The target was inorganic pyrophosphatase, the enzyme that splits pyrophosphate into phosphate.

Target sequence: MQANDIPTGKDAPDKVNVFVEIPQGGSIKYEVDEETGALFVDRFLYTAMNYPFNYGFVCGTKGEDDDPLDIMILSSQPVQAGVILPSQPIGLLEMKDEGGIDTKIIAVPSAKIDPVFGQIKDVKDLPQVVRDKIKHFFDHMKELEPGKWVKTGEWKGSKEAREVISTAMKSNKK

Its binding site combined a hydrophobic stretch (Pro115, Val116, Phe117, Ile120, Pro127, Val129 and Val130) with nearby Phe53 and a loop running from Ser75 to Pro78. Polar residues, including Gln24, Gln119, Asp125 and Lys133, completed the surface.

The starting design was a 65-residue minibinder: SEELVEELVRMLGDPEAREIVRELAEKGQLNDRMLRFMIQFFAQNPDISELLLAIFRKMEEKAQQ

This is the structural model for those sequences.
Amino acid sequence: MQANDIPTGKDAPDKVNVFVEIPQGGSIKYEVDEETGALFVDRFLYTAMNYPFNYGFVCGTKGEDDDPLDIMILSSQPVQAGVILPSQPIGLLEMKDEGGIDTKIIAVPSAKIDPVFGQIKDVKDLPQVVRDKIKHFFDHMKELEPGKWVKTGEWKGSKEAREVISTAMKSNKK
Amino acid sequence: SEELVEELVRMLGDPEAREIVRELAEKGQLNDRMLRFMIQFFAQNPDISELLLAIFRKMEEKAQQ
């Protein structure tokens, strides 16, 4: 189970391999340990909130902070932690936190895996109630943690998400 | 199947959503696998069931092209 060795995929950035760290509905923040490759509990959320959708990272990417790109995956069913979920980017949500710029990729599973959610091609097609739920989660999830905060910004479409992924793939050189 | 279509229709409160689902089913655009996924999603996520309506509209647009 070598999460760190999994490539983004041959059809990236249109289709990307996502390592799922946190299932939809979860309140435990799991994180892959770089040294061991094992999935560790990082912390329990301080709020009563749960992740509204599955959450993890885009395999084979490296942002400017040397961590893989974060990604939220809207799917018909919750996906357990520790698995690879082939996904299609549909956009991104800009945000800042106490550590600076922290953009989140938004995706759905590939249409072969989830033929219902695979119909969604861009975050602009998501109902306002869904977009509001995602923003509300990120805006408040760190609120009770000392010294931590998040402020969400604008939504960008699937083209921008693919560009961000492509850049992060290049930064993650051998 | 007609049984799964009617189950999904009964779960939907919005008359527009019901009509679109029936039309998609009549046109062969909803197979049983998709219907089961939709029914399961609605049962588990009633607060964002509007997302299914957005998906139905996308499927309807595609079917008319």

It met the target through its third and fourth helices and the loop between them. Each round made replacements in the binder and compared the result with the baseline, the best design up to that point. All structures and binding effects described here were predicted, not measured.

Round 1 tested L51V in the fourth helix, where the binder's Leu51 lay against the target's Phe117, Pro127 and Val130. The result was a predicted loss. The complex could not be modelled reliably, so any explanation is tentative, but valine may be too short to fill this space.

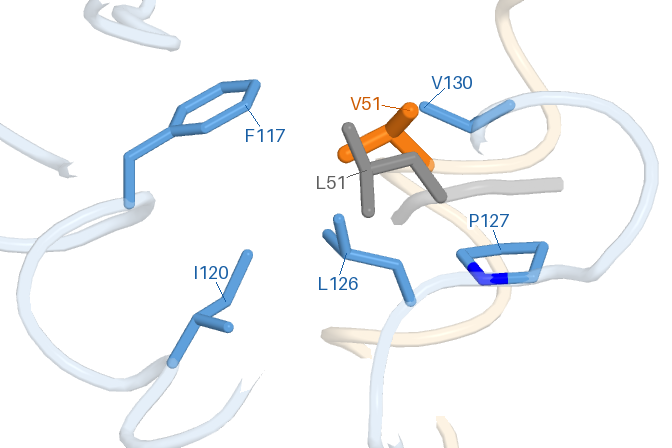
L51V near the target's Phe117, Pro127 and Val130, with the old side chain in gray, the new one in orange and target residues in blue. In every panel, a dashed line is a polar contact in that particular model; the discussion ignores those that don't recur across predictions.

Round 2 combined M34Q/Q40E in the third helix. Met34 had touched the target's Pro115 and Val116, while Gln40 hydrogen-bonded to its Gln77. The pair was predicted to be severely damaging, and the binder's placement became uncertain. Either added polarity on a hydrophobic surface or a new charge beside Gln77 could have been responsible.

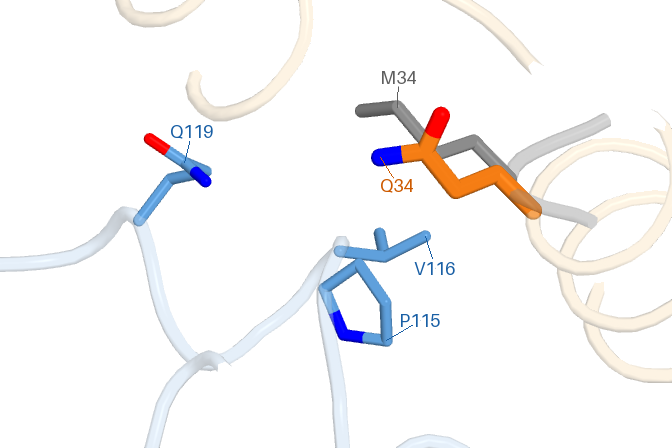
M34Q beside the target's Pro115, Val116 and Gln119.

In round 3, F37L replaced a third-helix ring that rested on the target's Ser76, Pro115 and Val116. This variant outperformed the baseline in silico and took its place. Leucine kept those partners and also met Gln77, so a better fit against the polar edge of the site may have helped.

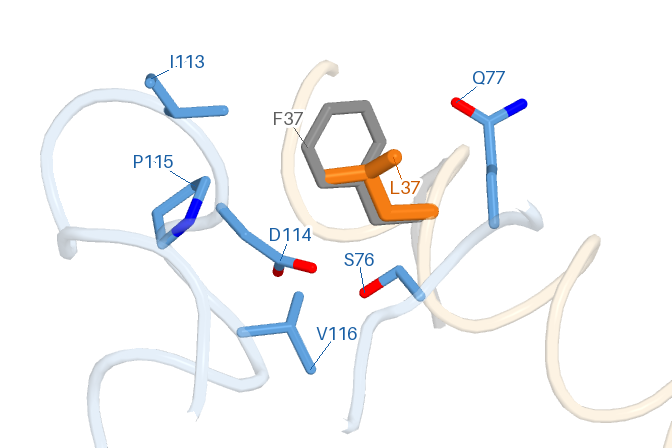
F37L among the target's Ser76, Gln77, Pro115 and Val116.

Round 4 tried L52Y, at a fourth-helix leucine that only grazed the target's Val116. Predicted binding was weaker. Tyrosine made similarly marginal contact, leaving the loss unexplained by the interface.

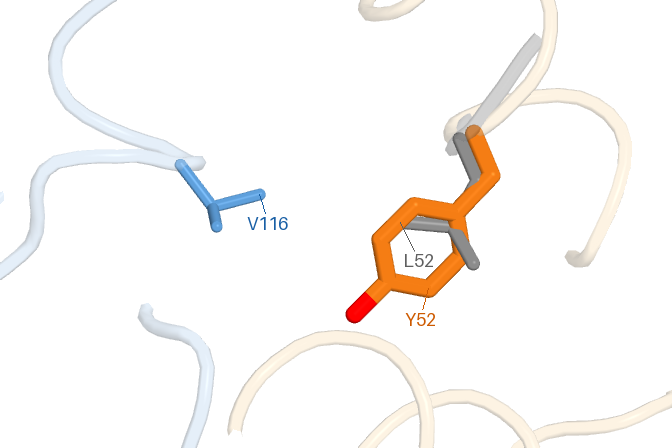
L52Y near the target's Val116.

Round 5 introduced Q44R/K58M. Gln44, at the end of the third helix, had just brushed the target's Pro78, and Lys58, in the fourth, formed a salt bridge with its Asp125. Together the replacements were predicted to be advantageous, and both were carried forward. Arg44 settled against Pro78, while Met58 gave up the salt bridge but stayed beside Asp125 and reached Ile120. Extra nonpolar contact may have outweighed the lost charge pair, though neither replacement could be credited alone.

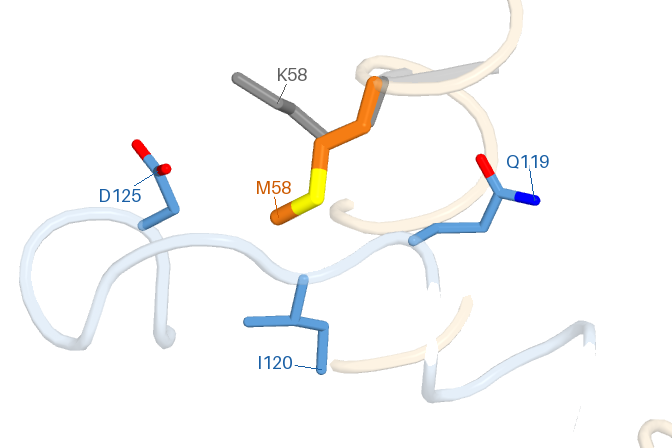
K58M beside the target's Gln119, Ile120 and Asp125.

Round 6 made M59W, where a fourth-helix methionine leaned on the target's Gln119. A large predicted loss followed. Tryptophan added contact with Val116, but the binder's Ile48, Ile55 and Met58 parted from Val129, Gln119 and Asp125, respectively. The bulky ring probably pushed its neighbours out of position.

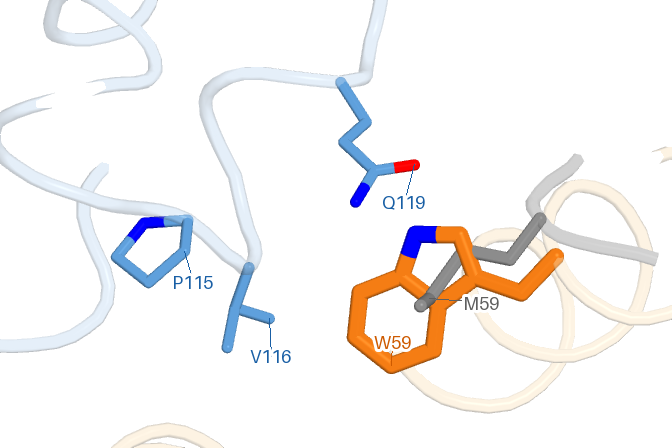
M59W near the target's Pro115, Val116 and Gln119.

In round 7, R44L/E50N changed the arginine on the target's Pro78 and a fourth-helix glutamate on its Pro127. The design underperformed badly in silico. Both new residues kept those partners, although the binder's Ile48 lost Val129. The contacts offered little explanation for so large a drop, and the two effects could not be separated.

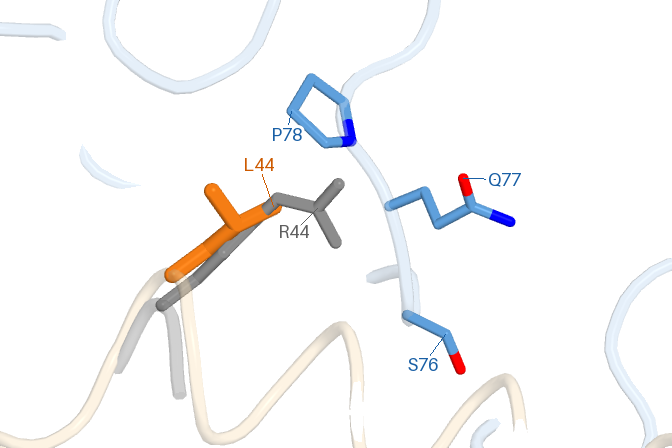
R44L beside the target's Ser76, Gln77 and Pro78.

Round 8 placed L51Q at the leucine contacting the target's Phe117, Pro127 and Val130. It was predicted to be strongly deleterious. Glutamine touched Pro127 and Val129 instead, and the binder shifted, separating its Ile48 from Phe53, Glu50 from Pro127 and Ile55 from Val116, while Ile55 picked up Pro127. An amide is costly to bury without hydrogen-bond partners, which likely made it a poor match for this hydrophobic spot.

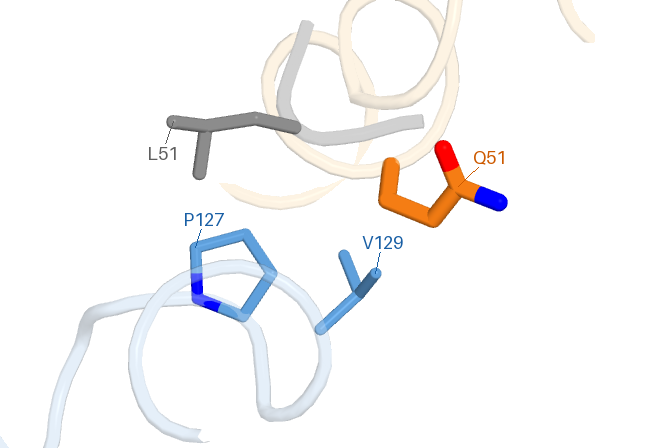
L51Q near the target's Pro127 and Val129, with the old binder laid onto the new pose.

Round 9 tested M58I, at the methionine lying against the target's Ile120 and Asp125. This gave a predicted gain and became the baseline. Isoleucine kept both partners and added Gln119, and the binder's Lys62 formed a hydrogen bond to that glutamine, although Ile48 lost Val129. The compact, branched side chain seemed to seat this end of the helix better.

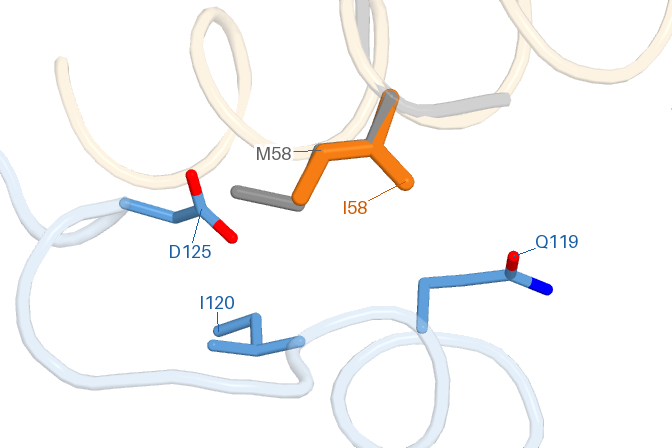
M58I among the target's Gln119, Ile120 and Asp125.

Round 10 paired E50Q/I58M. Glu50 had been touching the target's Pro127 and Val129, and Ile58 its Gln119, Ile120 and Asp125. Predicted binding was weaker than for the baseline. Gln50 kept the same neighbours, whereas Met58 lost Gln119 and the hydrogen bond from Lys62 disappeared. Undoing the previous replacement plausibly accounted for the loss, though a contribution from Gln50 could not be excluded.

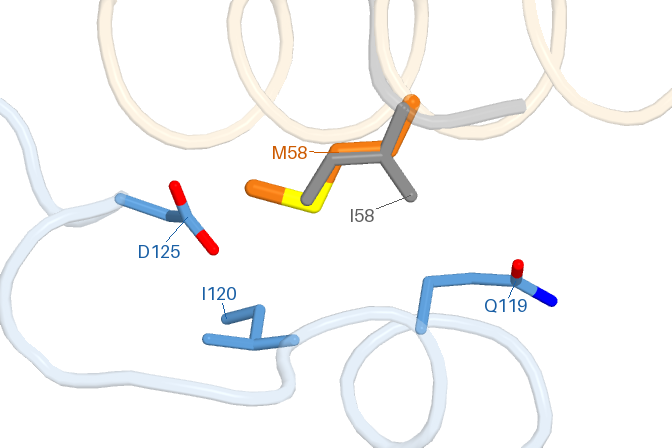
I58M beside the target's Gln119, Ile120 and Asp125.

In round 11, R33E reversed the charge of a third-helix arginine that touched the target's Pro115 and hydrogen-bonded to the backbone of its Lys112 and Ile113. The replacement was predicted to be neutral and was not kept. Glutamate retained only Pro115, suggesting that the hydrogen bonds added little, perhaps because water can satisfy those backbone groups equally well.

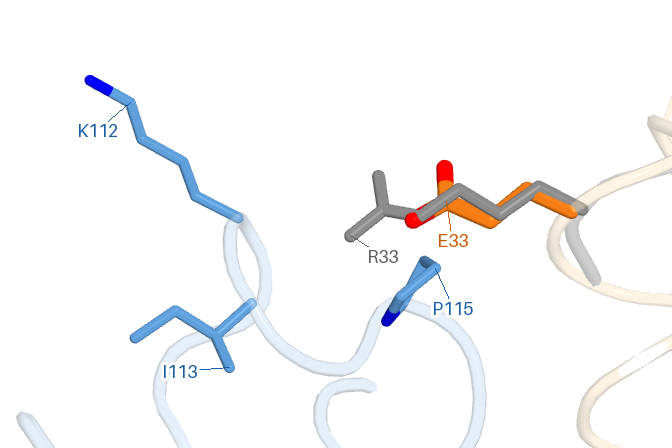
R33E near the target's Lys112, Ile113 and Pro115.

Round 12 tried L37Y, where leucine met the target's Ser76, Gln77, Pro115 and Val116. Tyrosine was predicted to be tolerated, with no clear advantage, so leucine stayed. The new ring exchanged Gln77 for Asp114 and kept the rest. Size was therefore unlikely to have been the original phenylalanine's drawback, and leucine and tyrosine may both have profited from reaching a further polar neighbour.

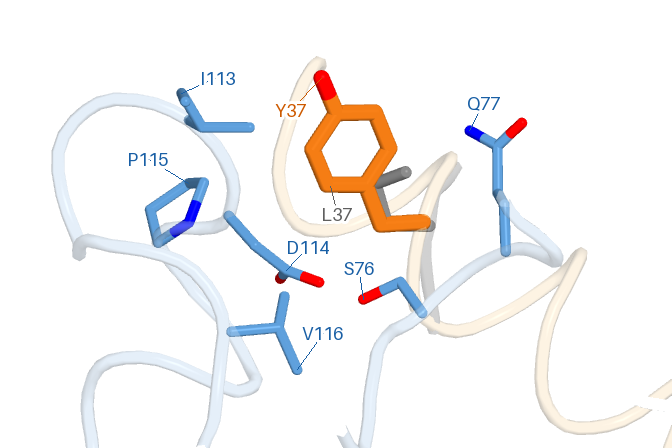
L37Y among the target's Ser76, Asp114, Pro115 and Val116.

Round 13 made M38F, at a third-helix methionine resting on the target's Val116. It underperformed in silico. Phenylalanine still touched Val116, but the binder's Met34 no longer did, as though the rigid ring had crowded a space that flexible methionine could share.

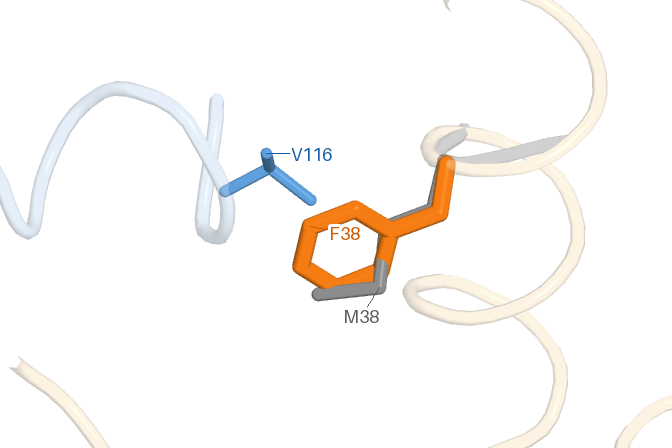
M38F beside the target's Val116.

In round 14, I58V shortened the side chain contacting the target's Gln119, Ile120 and Asp125. The outcome was a predicted loss. Valine failed to reach Ile120, and the binder's Lys62 came close to the target's Lys121. Both the missing hydrophobic contact and repulsion between the lysines may have contributed.

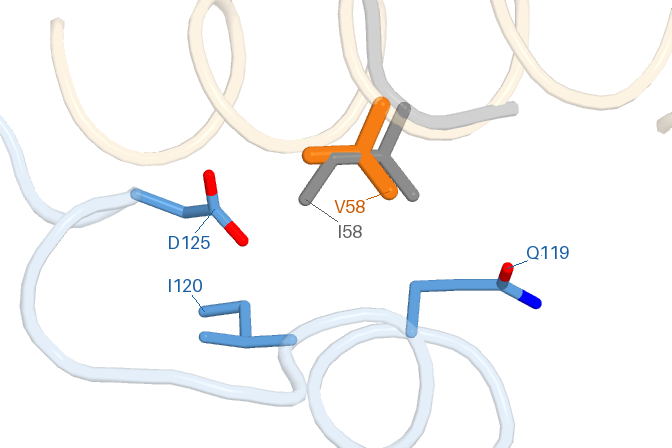
I58V near the target's Gln119, Ile120 and Asp125.

Round 15 tested L51E, again at the leucine against the target's Phe117, Pro127 and Val130. Predicted binding was much weaker. Like glutamine, glutamate ended up by Pro127 and Val129, while the binder's Ile48, Glu50 and Ile58 lost Phe53, Pro127 and Asp125, respectively. The cost of stripping water from a carboxylate probably kept it out of the space leucine had filled.

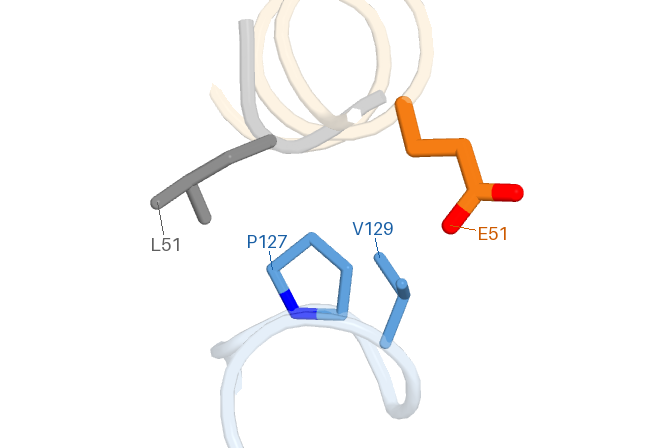
L51E near the target's Pro127 and Val129, with the old binder laid onto the new pose.

Round 16 introduced L52R, at the leucine on the fringe of the target's Val116. This was predicted to be highly damaging, and no dependable binding geometry emerged. Since tyrosine had also fared poorly at a position with so little target contact, Leu52 may mainly support the binder's own fold.

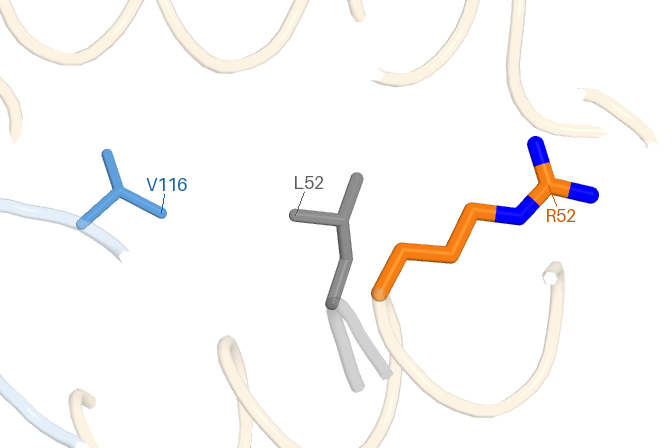
L52R near the target's Val116.

Round 17 combined E50F/I58F, replacing the glutamate on the target's Pro127 and Val129 and the isoleucine on its Gln119, Ile120 and Asp125. The pair produced a large predicted loss. Phe50 added Val130 and the binder's Ile48 gained Lys133, but Phe58 kept only Gln119, which lost its contacts with the binder's Ile55 and Lys62. A ring at position 58 may have been too bulky, although its effect was not isolated.

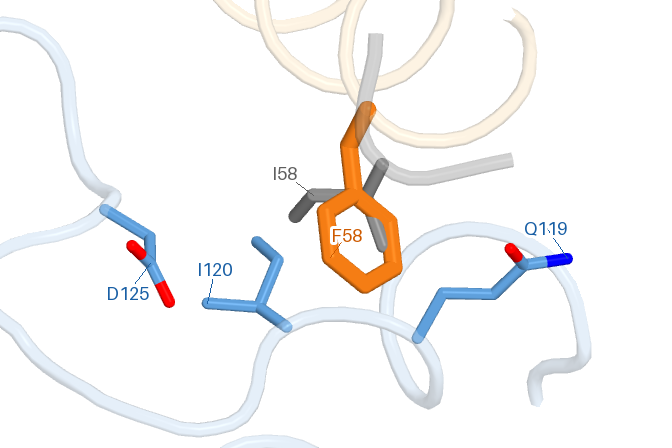
I58F beside the target's Gln119, Ile120 and Asp125.

Round 18 made I48L/E60K. Ile48, in the connecting loop, touched the target's Phe53 and Val130, while Glu60, in the fourth helix, had no consistent target partner. The combination was predicted to be beneficial and was kept. Leu48 touched only Phe53, Lys60 still had no regular partner, and the binder's Met34 lost Val116. These contacts did not explain the gain, which could have come from either replacement.

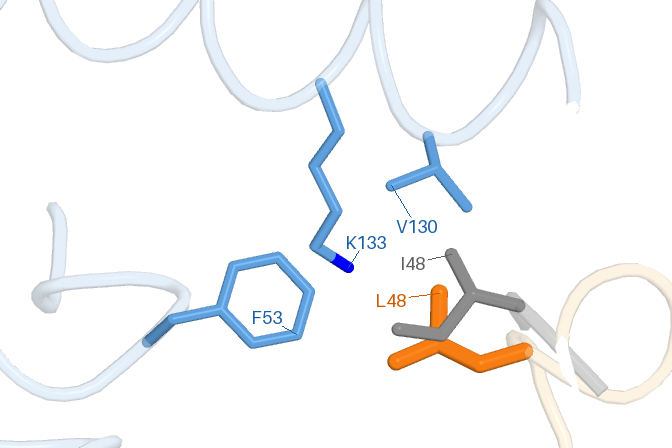
I48L near the target's Phe53, Val130 and Lys133.

That last design was the best overall, carrying F37L/Q44R/I48L/K58I/E60K. Its interface was modelled with confidence, and its predicted binding was much stronger than that of the starting design.

Final sequence: SEELVEELVRMLGDPEAREIVRELAEKGQLNDRMLRLMIQFFARNPDLSELLLAIFRIMKEKAQQ

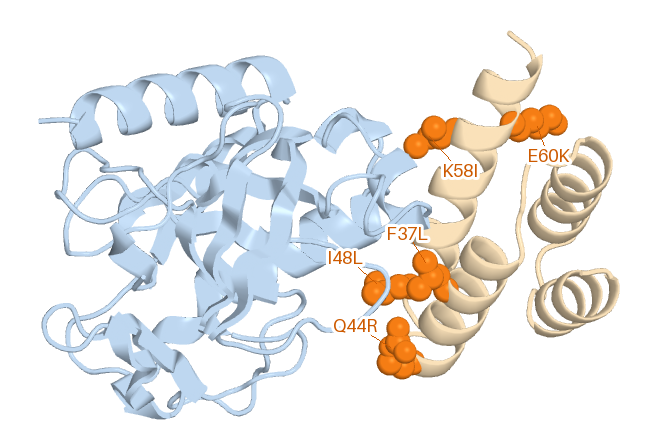
The final complex, with the target in pale blue, the binder in pale orange and side chains that differ from the start as orange spheres.

For this target, the predictions favor medium-sized hydrophobic side chains along both contacting helices. The clearest preferences were for leucine at binder position 51, against the target's Phe117 and Val130, and isoleucine at 58, against its Gln119 and Ile120. Leucine or tyrosine suited position 37, methionine was preferred to the rings tried at 38 and 59, and leucine was favored at 52 despite its marginal contact. Phe41 and Ile55 also covered the target's Phe117 but were never varied.

Around this core, the final model had hydrogen bonds from the binder's Gln40 to Gln77, Arg44 to the Ser76 backbone, Asn45 to Gln24 and Lys62 to Gln119, plus a salt bridge from Asp47 to Lys133. Their individual worth remained untested, and the backbone bonds made by Arg33 appeared dispensable. Arg44, Leu48 and Lys60 were supported only as members of pairs, and Met34, Gln40 and Glu50 were likewise never replaced alone. The predictions argue against polar or charged side chains at 51, tyrosine or arginine at 52, shortening 51 or 58 to valine, and bulky rings at 38, 59 and probably 58.